Varying a nanobody against a bacterial universal stress protein

A surface that mixes charged groups, small hydroxyl side chains and scattered hydrophobic patches poses an awkward chemical problem. A binder has to cover the nonpolar parts while replacing the water it strips from the polar ones. This site on a bacterial universal stress protein presented that mixture across helices, a strand and loops.

The target sequence was: MKILVAIDQSGYSQKALECAVAKALSEKAELFIVSVNEQLYEYAEFAVGVDIEDKFTTMAHEIVDKAVAYAKGKGVAAHGELLKSHSAAGTVIDFAKDKGVDLIVVGSRGRGAIERFLLGSVATKIVTHATCSVLVVR

The starting nanobody, numbered sequentially along the chain rather than by an antibody scheme, was: EVQLLESGGGEVQPGGSLRLSCAASGFTLSDYQMHWYRQAPGKQREWVSQINSYGDTYYAESVKGRFTISRDNAKNTLYLQMSSLRAEDTAVYYCARERKFYGFPDVWGQGTLVTVKP

Co-folded model of the target and the binder:
Amino acid sequence: MKILVAIDQSGYSQKALECAVAKALSEKAELFIVSVNEQLYEYAEFAVGVDIEDKFTTMAHEIVDKAVAYAKGKGVAAHGELLKSHSAAGTVIDFAKDKGVDLIVVGSRGRGAIERFLLGSVATKIVTHATCSVLVVR
Amino acid sequence: EVQLLESGGGEVQPGGSLRLSCAASGFTLSDYQMHWYRQAPGKQREWVSQINSYGDTYYAESVKGRFTISRDNAKNTLYLQMSSLRAEDTAVYYCARERKFYGFPDVWGQGTLVTVKP
């Protein structure tokens, strides 16, 4: 069994991460921990191979590295991936397909109090377009 | 061999329209997130538009409402329909394939020139 958890850079994904790690442990599943940075496409210098990506990628890896360390501390060896796209949901779905993921785990969280009763836009797209099971964690 | 080939550039008057095409070979276009970029003389190459694998589209603010990205999976071809063109849209337009999962293009076309006359 292969589980993917999508985490964001806002920190609203911690419950999803905890749930995915617990489930990977109990199911003896392979775990992918994926973060998608949506902001790297606004300027072409990141797209044409200018050597400034090292400066921007250092901080972006920290979120994934912390999540992988959390999983390791619980006894789960996870694959951490920092992905980049204007389409976070599309990238998660495509990665899940490419790796043969059986379960995608996402947080339900958006911004504001009203949003806690609605799926965020990324979670909604994943539920709508994923070709495997999706677990939405509140 | 993986290739992208743009066509459809040319000269147009302000307010005019053009449709750019990008023929893909050596890979299935719908397996990738695909982009248009442009580069005006003396400027950095800038992102214009993206289409993802299930057909959602994204646009830079400068082109929103005027440009439409699309694809024809049967022809393995990406399109950019440009309308209400302005002088500042003058650039070489590139289609690009996003490297899977990492957000950076790994394949570029040669580009097609769009000139909007003043």

Every structure and every effect on binding described here came from computational prediction, and none was measured. Each step made one mutation in the incumbent, the best design up to that point, whose three binding loops (CDR1, CDR2 and CDR3) and supporting framework all touched the target.

Step 1 changed serine 53 to glutamine in CDR2, and the variant was predicted to be a far worse binder than the incumbent. Ser53 had hydrogen bonded to the target's Asp94, whereas the glutamine variant could not be placed reliably on the target. The longer side chain may not have fitted where a short hydroxyl had sufficed. Serine stayed.

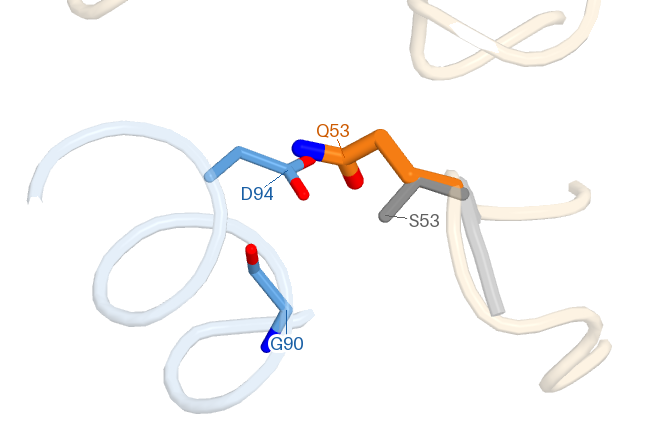
Serine 53 to glutamine is laid onto the earlier design's pose, with the old side chain gray, the new one orange, and target residues Gly90 and Asp94 blue. The close-ups each come from a single predicted structure, whose polar contacts are dashed; the discussion ignores those that don't recur across predictions.

In step 2, histidine 35 to arginine in CDR1, the nanobody ended up with far worse predicted binding. His35 had made no stable contact with the target, yet arginine left the binding geometry uncertain. Lost contacts could not explain this, although a long, charged side chain might have disturbed the neighbouring loops. The mutation was dropped.

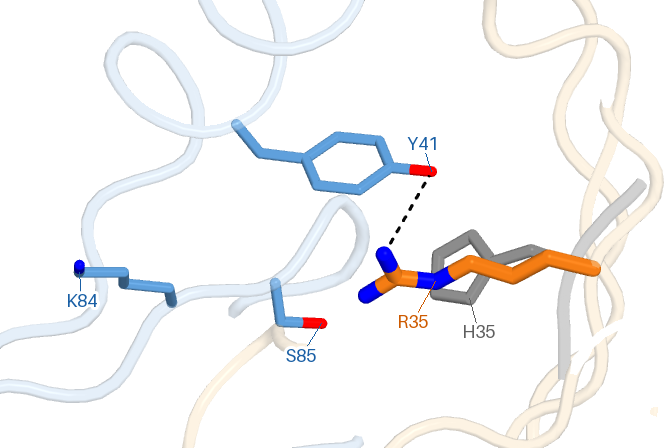
Histidine 35 to arginine is shown with target residues Tyr41, Lys84 and Ser85.

Step 3, tyrosine 102 to leucine in CDR3, seemed to do nothing appreciable to predicted binding. Tyr102 had hydrogen bonded to the target's Glu81, while leucine, which has no hydroxyl, only grazed the target's Lys84. Elsewhere, the binder's Gln50 gained a hydrogen bond and packing with target His86, and the binder's Phe104 lost contact with Lys84. Either these changes cancelled or the original bond was worth little. The incumbent kept tyrosine.

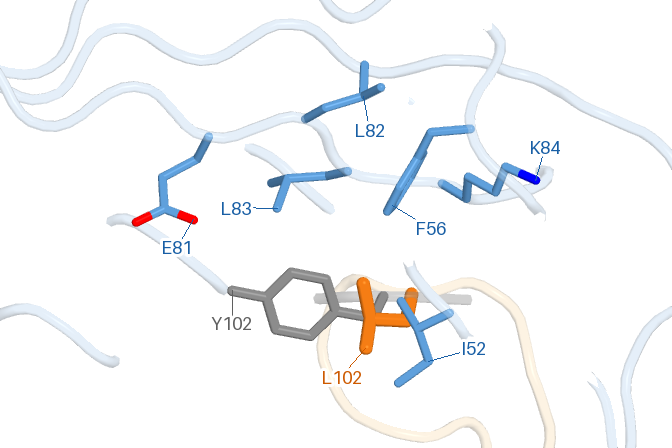
Tyrosine 102 to leucine is shown with target residues including Glu81, Leu83 and Lys84.

Step 4 changed histidine 35 to isoleucine, and against the incumbent the modelled hold on the target was far looser. As with arginine, no dependable complex emerged, even though histidine had lacked a steady target partner. Since a charged and a hydrophobic replacement both fared badly, the shape or polarity of the histidine ring probably mattered within the nanobody itself. His35 was retained.

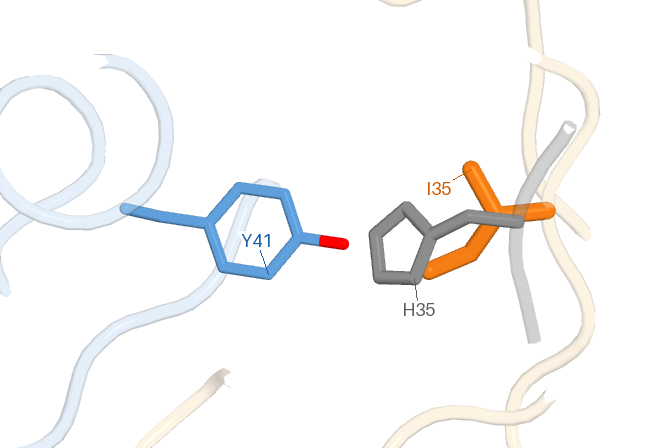
Histidine 35 to isoleucine is shown with the target's Tyr41.

Step 5 changed phenylalanine 101 to valine in CDR3, and its computed binding was judged far worse than the incumbent's. Phe101 had rested against the target's Leu83, Asp94, Phe95 and Asp98, while its backbone hydrogen bonded to that of target Lys84. The valine variant had no trustworthy bound arrangement. A short, branched side chain probably could not span the surface between strand and helix as the ring had, and valine was not kept.

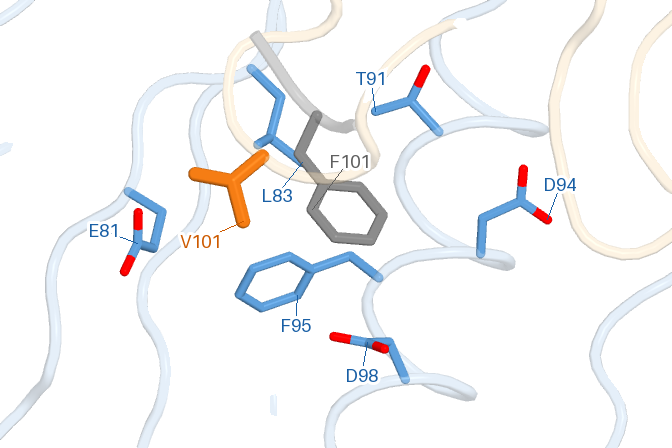
Phenylalanine 101 to valine is shown with target residues including Leu83, Asp94, Phe95 and Asp98.

Step 6, glycine 103 to isoleucine in CDR3, rendered the nanobody a far less potent binder in the prediction. The glycine backbone had hydrogen bonded to the target's Tyr41 and to the backbone of its Lys84. With isoleucine, the nanobody's position became uncertain. Glycine allows close approaches and backbone angles that other residues resist, and the loop may have needed either. Glycine remained.

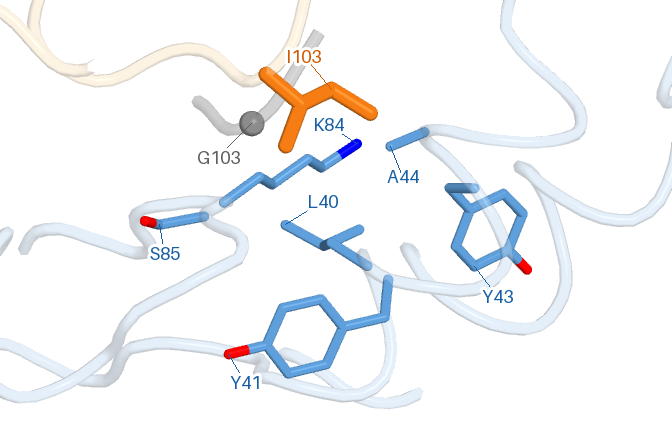
Glycine 103 to isoleucine is shown with target residues including Tyr41, Lys84 and Ser85.

Step 7 changed phenylalanine 101 to tyrosine, and the variant was predicted to be about as good a binder as the incumbent. On the target, tyrosine preserved the packing against Leu83 and Phe95 and the backbone bond to Lys84, but traded packing against Asp94 and Asp98 for a hydrogen bond to Asp98. The binder's Lys100 gained a salt bridge to Asp98, and its Gln50 settled against target His86. Meanwhile the binder's Tyr58 lost its hydrogen bond to target Ser87, and its Phe104 left Lys84. The aromatic ring appeared to be what mattered, with no net benefit from the hydroxyl. Phenylalanine stayed.

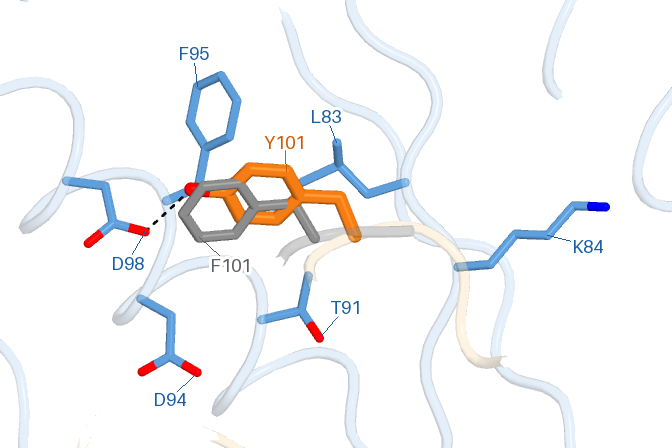
Phenylalanine 101 to tyrosine is shown with target residues including Leu83, Lys84, Phe95 and Asp98.

In step 8, lysine 100 to proline in CDR3, the nanobody ended up with worse predicted binding. Lys100 had only brushed the target's Asp98, yet the proline variant could not be positioned with confidence. Proline restricts the backbone and removes its amide hydrogen, so distortion of the loop beside Phe101 was a likelier cause than the loss of that faint contact. Lysine was kept.

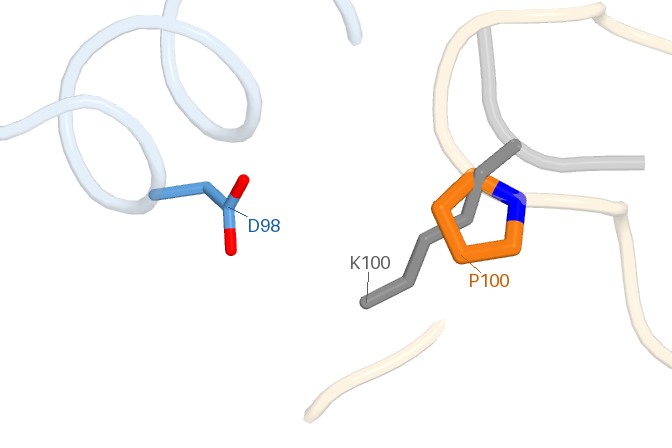
Lysine 100 to proline is shown with the target's Asp98.

Step 9, glutamine 33 to phenylalanine in CDR1, seemed to help predicted binding. Gln33 had hydrogen bonded to the target's Ser85 and Thr91, whereas the ring lay against Gly90, Thr91 and Asp94 on a target helix. A helical glycine leaves an open patch that a flat ring can cover, which may have been worth more than hydrogen bonds that water could also supply. The binder's Phe101 lost its packing with target Leu83, as did its Phe104 with target Lys84. The Phe33 variant became the incumbent.

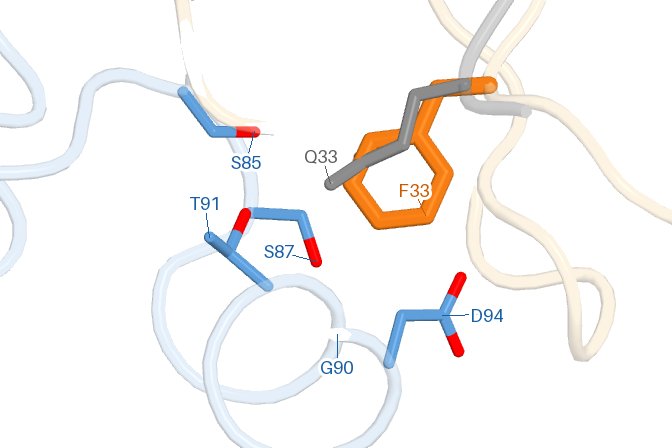
Glutamine 33 to phenylalanine is shown with target residues Ser85, Ser87, Gly90, Thr91 and Asp94.

Step 10 changed leucine 29 to phenylalanine in CDR1, and against the new incumbent the modelled hold was far firmer. Neither side chain touched the target consistently, so direct contacts did not explain the gain. Elsewhere, the binder's Phe33 added packing against target Ser87, and its Tyr54 gained packing and a hydrogen bond with target Asp94. The binder also lost hydrogen bonds from Ser53 to target Asp94 and from Tyr58 to target Ser87, along with the salt bridge from its Asp56 to target Lys125. Position 29 commonly points into the body of a nanobody, so the larger ring may have braced the loops in a more suitable shape. Phe29 was carried forward with Phe33.

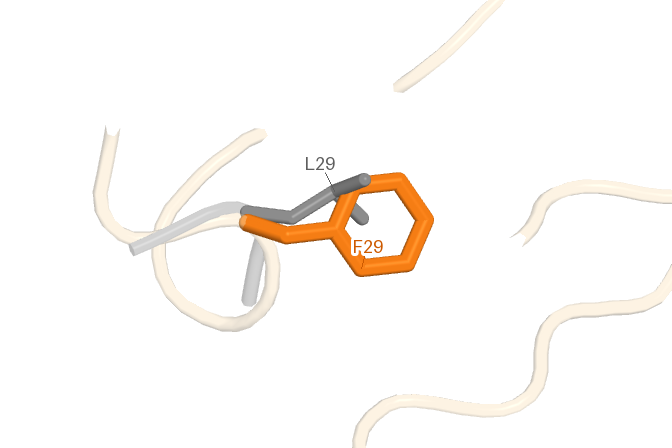
Leucine 29 to phenylalanine is shown with no target residue close enough to be drawn.

Step 11 changed asparagine 52 to aspartate in CDR2, and its computed binding was judged better than the incumbent's. Aspartate kept the hydrogen bond that asparagine had made to the target's Ser87 and also packed against that residue, while the binder's Gln50 gained contact with target His86. The two side chains are nearly the same size, but a carboxylate may have accepted a stronger hydrogen bond, perhaps aided by the positive charge of the target's nearby Lys125. Asp52 joined the incumbent.

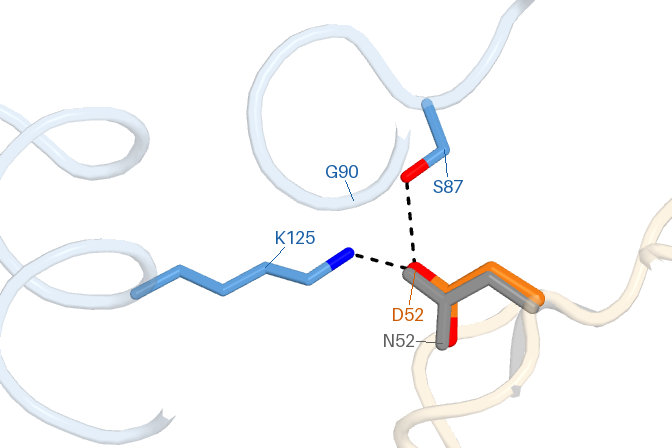
Asparagine 52 to aspartate is shown with target residues Ser87, Gly90 and Lys125.

Step 12, tyrosine 102 to leucine in this updated background, rendered the nanobody neither more nor less potent in predicted binding. By now Tyr102 only skimmed the target's Lys84, and leucine did the same. Together with step 3, this suggested that the position contributed little through its side chain. The incumbent was unchanged.

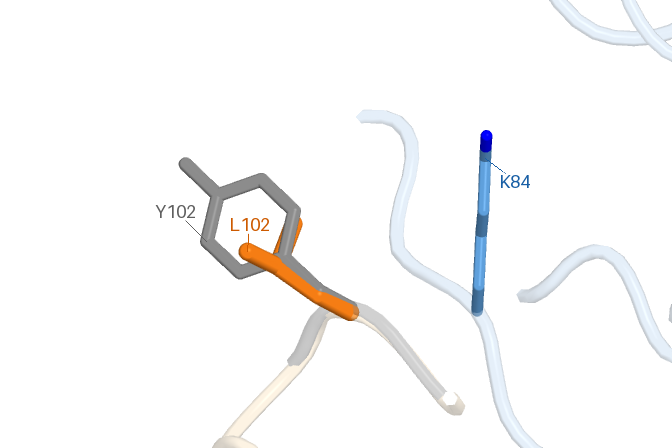
Tyrosine 102 to leucine is shown with the target's Lys84.

Step 13 changed phenylalanine 101 to isoleucine, and the variant was predicted to be a far worse binder than the incumbent. Phe101 had by then regained its full starting contacts. Isoleucine still touched the target's Leu83, Phe95 and Asp98, but lost the packing against Asp94 and the backbone bond to Lys84. The nanobody shifted, its Phe104 meeting target Lys84 and its Gln50 leaving target His86. Like valine, isoleucine branches next to the backbone and lacks a flat face, so hydrophobicity alone was apparently insufficient. Phenylalanine was retained.

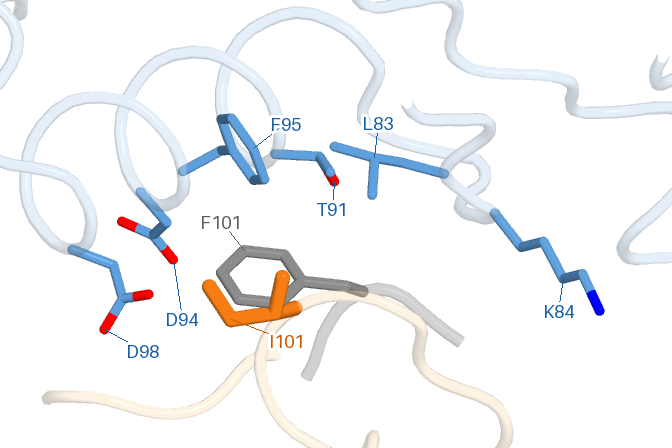
Phenylalanine 101 to isoleucine is shown with target residues including Leu83, Lys84, Asp94, Phe95 and Asp98.

In step 14, phenylalanine 104 to alanine in CDR3, the nanobody was predicted to bind about as well as before. Phe104 had leaned on Ala44 and Ala47 in a target loop, while alanine made no lasting contact. The binder's Tyr58 also lost a hydrogen bond to target Lys125. These losses did not account for a neutral result, unless such contacts were worth little to begin with. The incumbent kept Phe104.

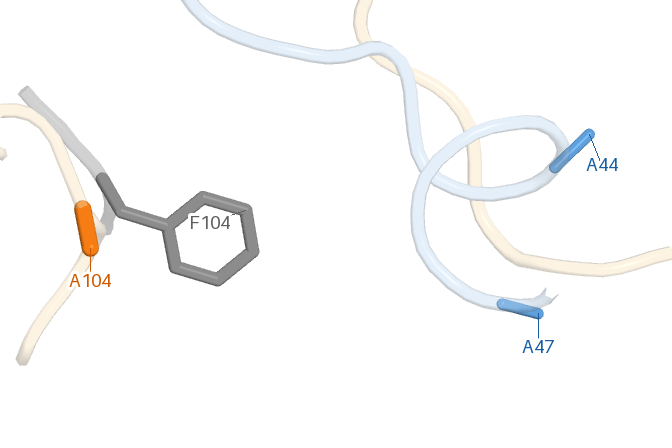
Phenylalanine 104 to alanine is shown with target residues Ala44 and Ala47.

Step 15, glycine 103 to aspartate, seemed to hurt predicted binding greatly. Aspartate preserved glycine's backbone bond to the target's Lys84 and added packing against target Tyr41 and Lys84, so the contacts alone did not explain the decline. Crowding or backbone strain would fit both this result and the isoleucine one. Glycine stayed.

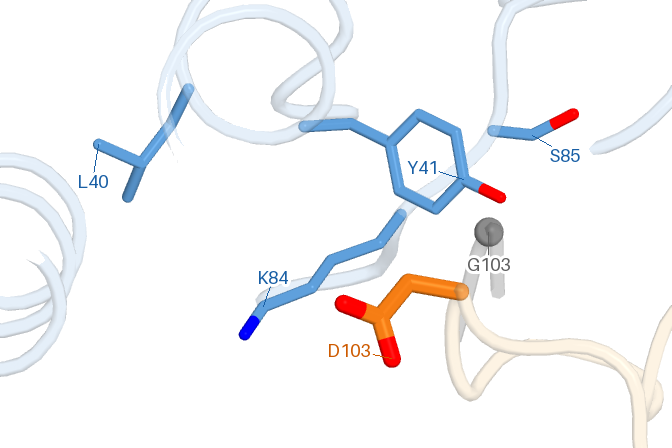
Glycine 103 to aspartate is shown with target residues Leu40, Tyr41, Lys84 and Ser85.

The best design overall was the incumbent from step 11, combining leucine 29 to phenylalanine, glutamine 33 to phenylalanine and asparagine 52 to aspartate. It was predicted to bind far better than the start, with a confidently modelled interface.

Its sequence was: EVQLLESGGGEVQPGGSLRLSCAASGFTFSDYFMHWYRQAPGKQREWVSQIDSYGDTYYAESVKGRFTISRDNAKNTLYLQMSSLRAEDTAVYYCARERKFYGFPDVWGQGTLVTVKP

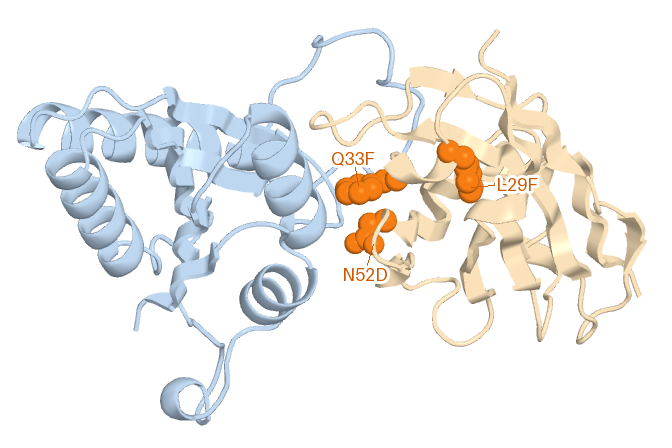
The whole final complex is shown with the target pale blue, the binder pale orange, and the side chains that differ from the start as orange spheres.

For this target, the predictions favored aromatic rings along the helix bearing Gly90 and Asp94. The binder supplied them at Phe33, at the unvaried Tyr54, and at position 101, where phenylalanine or tyrosine served. They also favored aspartate at binder position 52 against the target's Ser87, glycine at 103 for backbone pairing with the target's Lys84, and Phe29 and His35 in what were probably supporting roles. The binder tolerated leucine at 102 and alanine at 104. The choices to avoid, by the same predictions, were valine or isoleucine at 101, isoleucine or aspartate at 103, arginine or isoleucine at 35, glutamine at 53 and, less severely, proline at 100.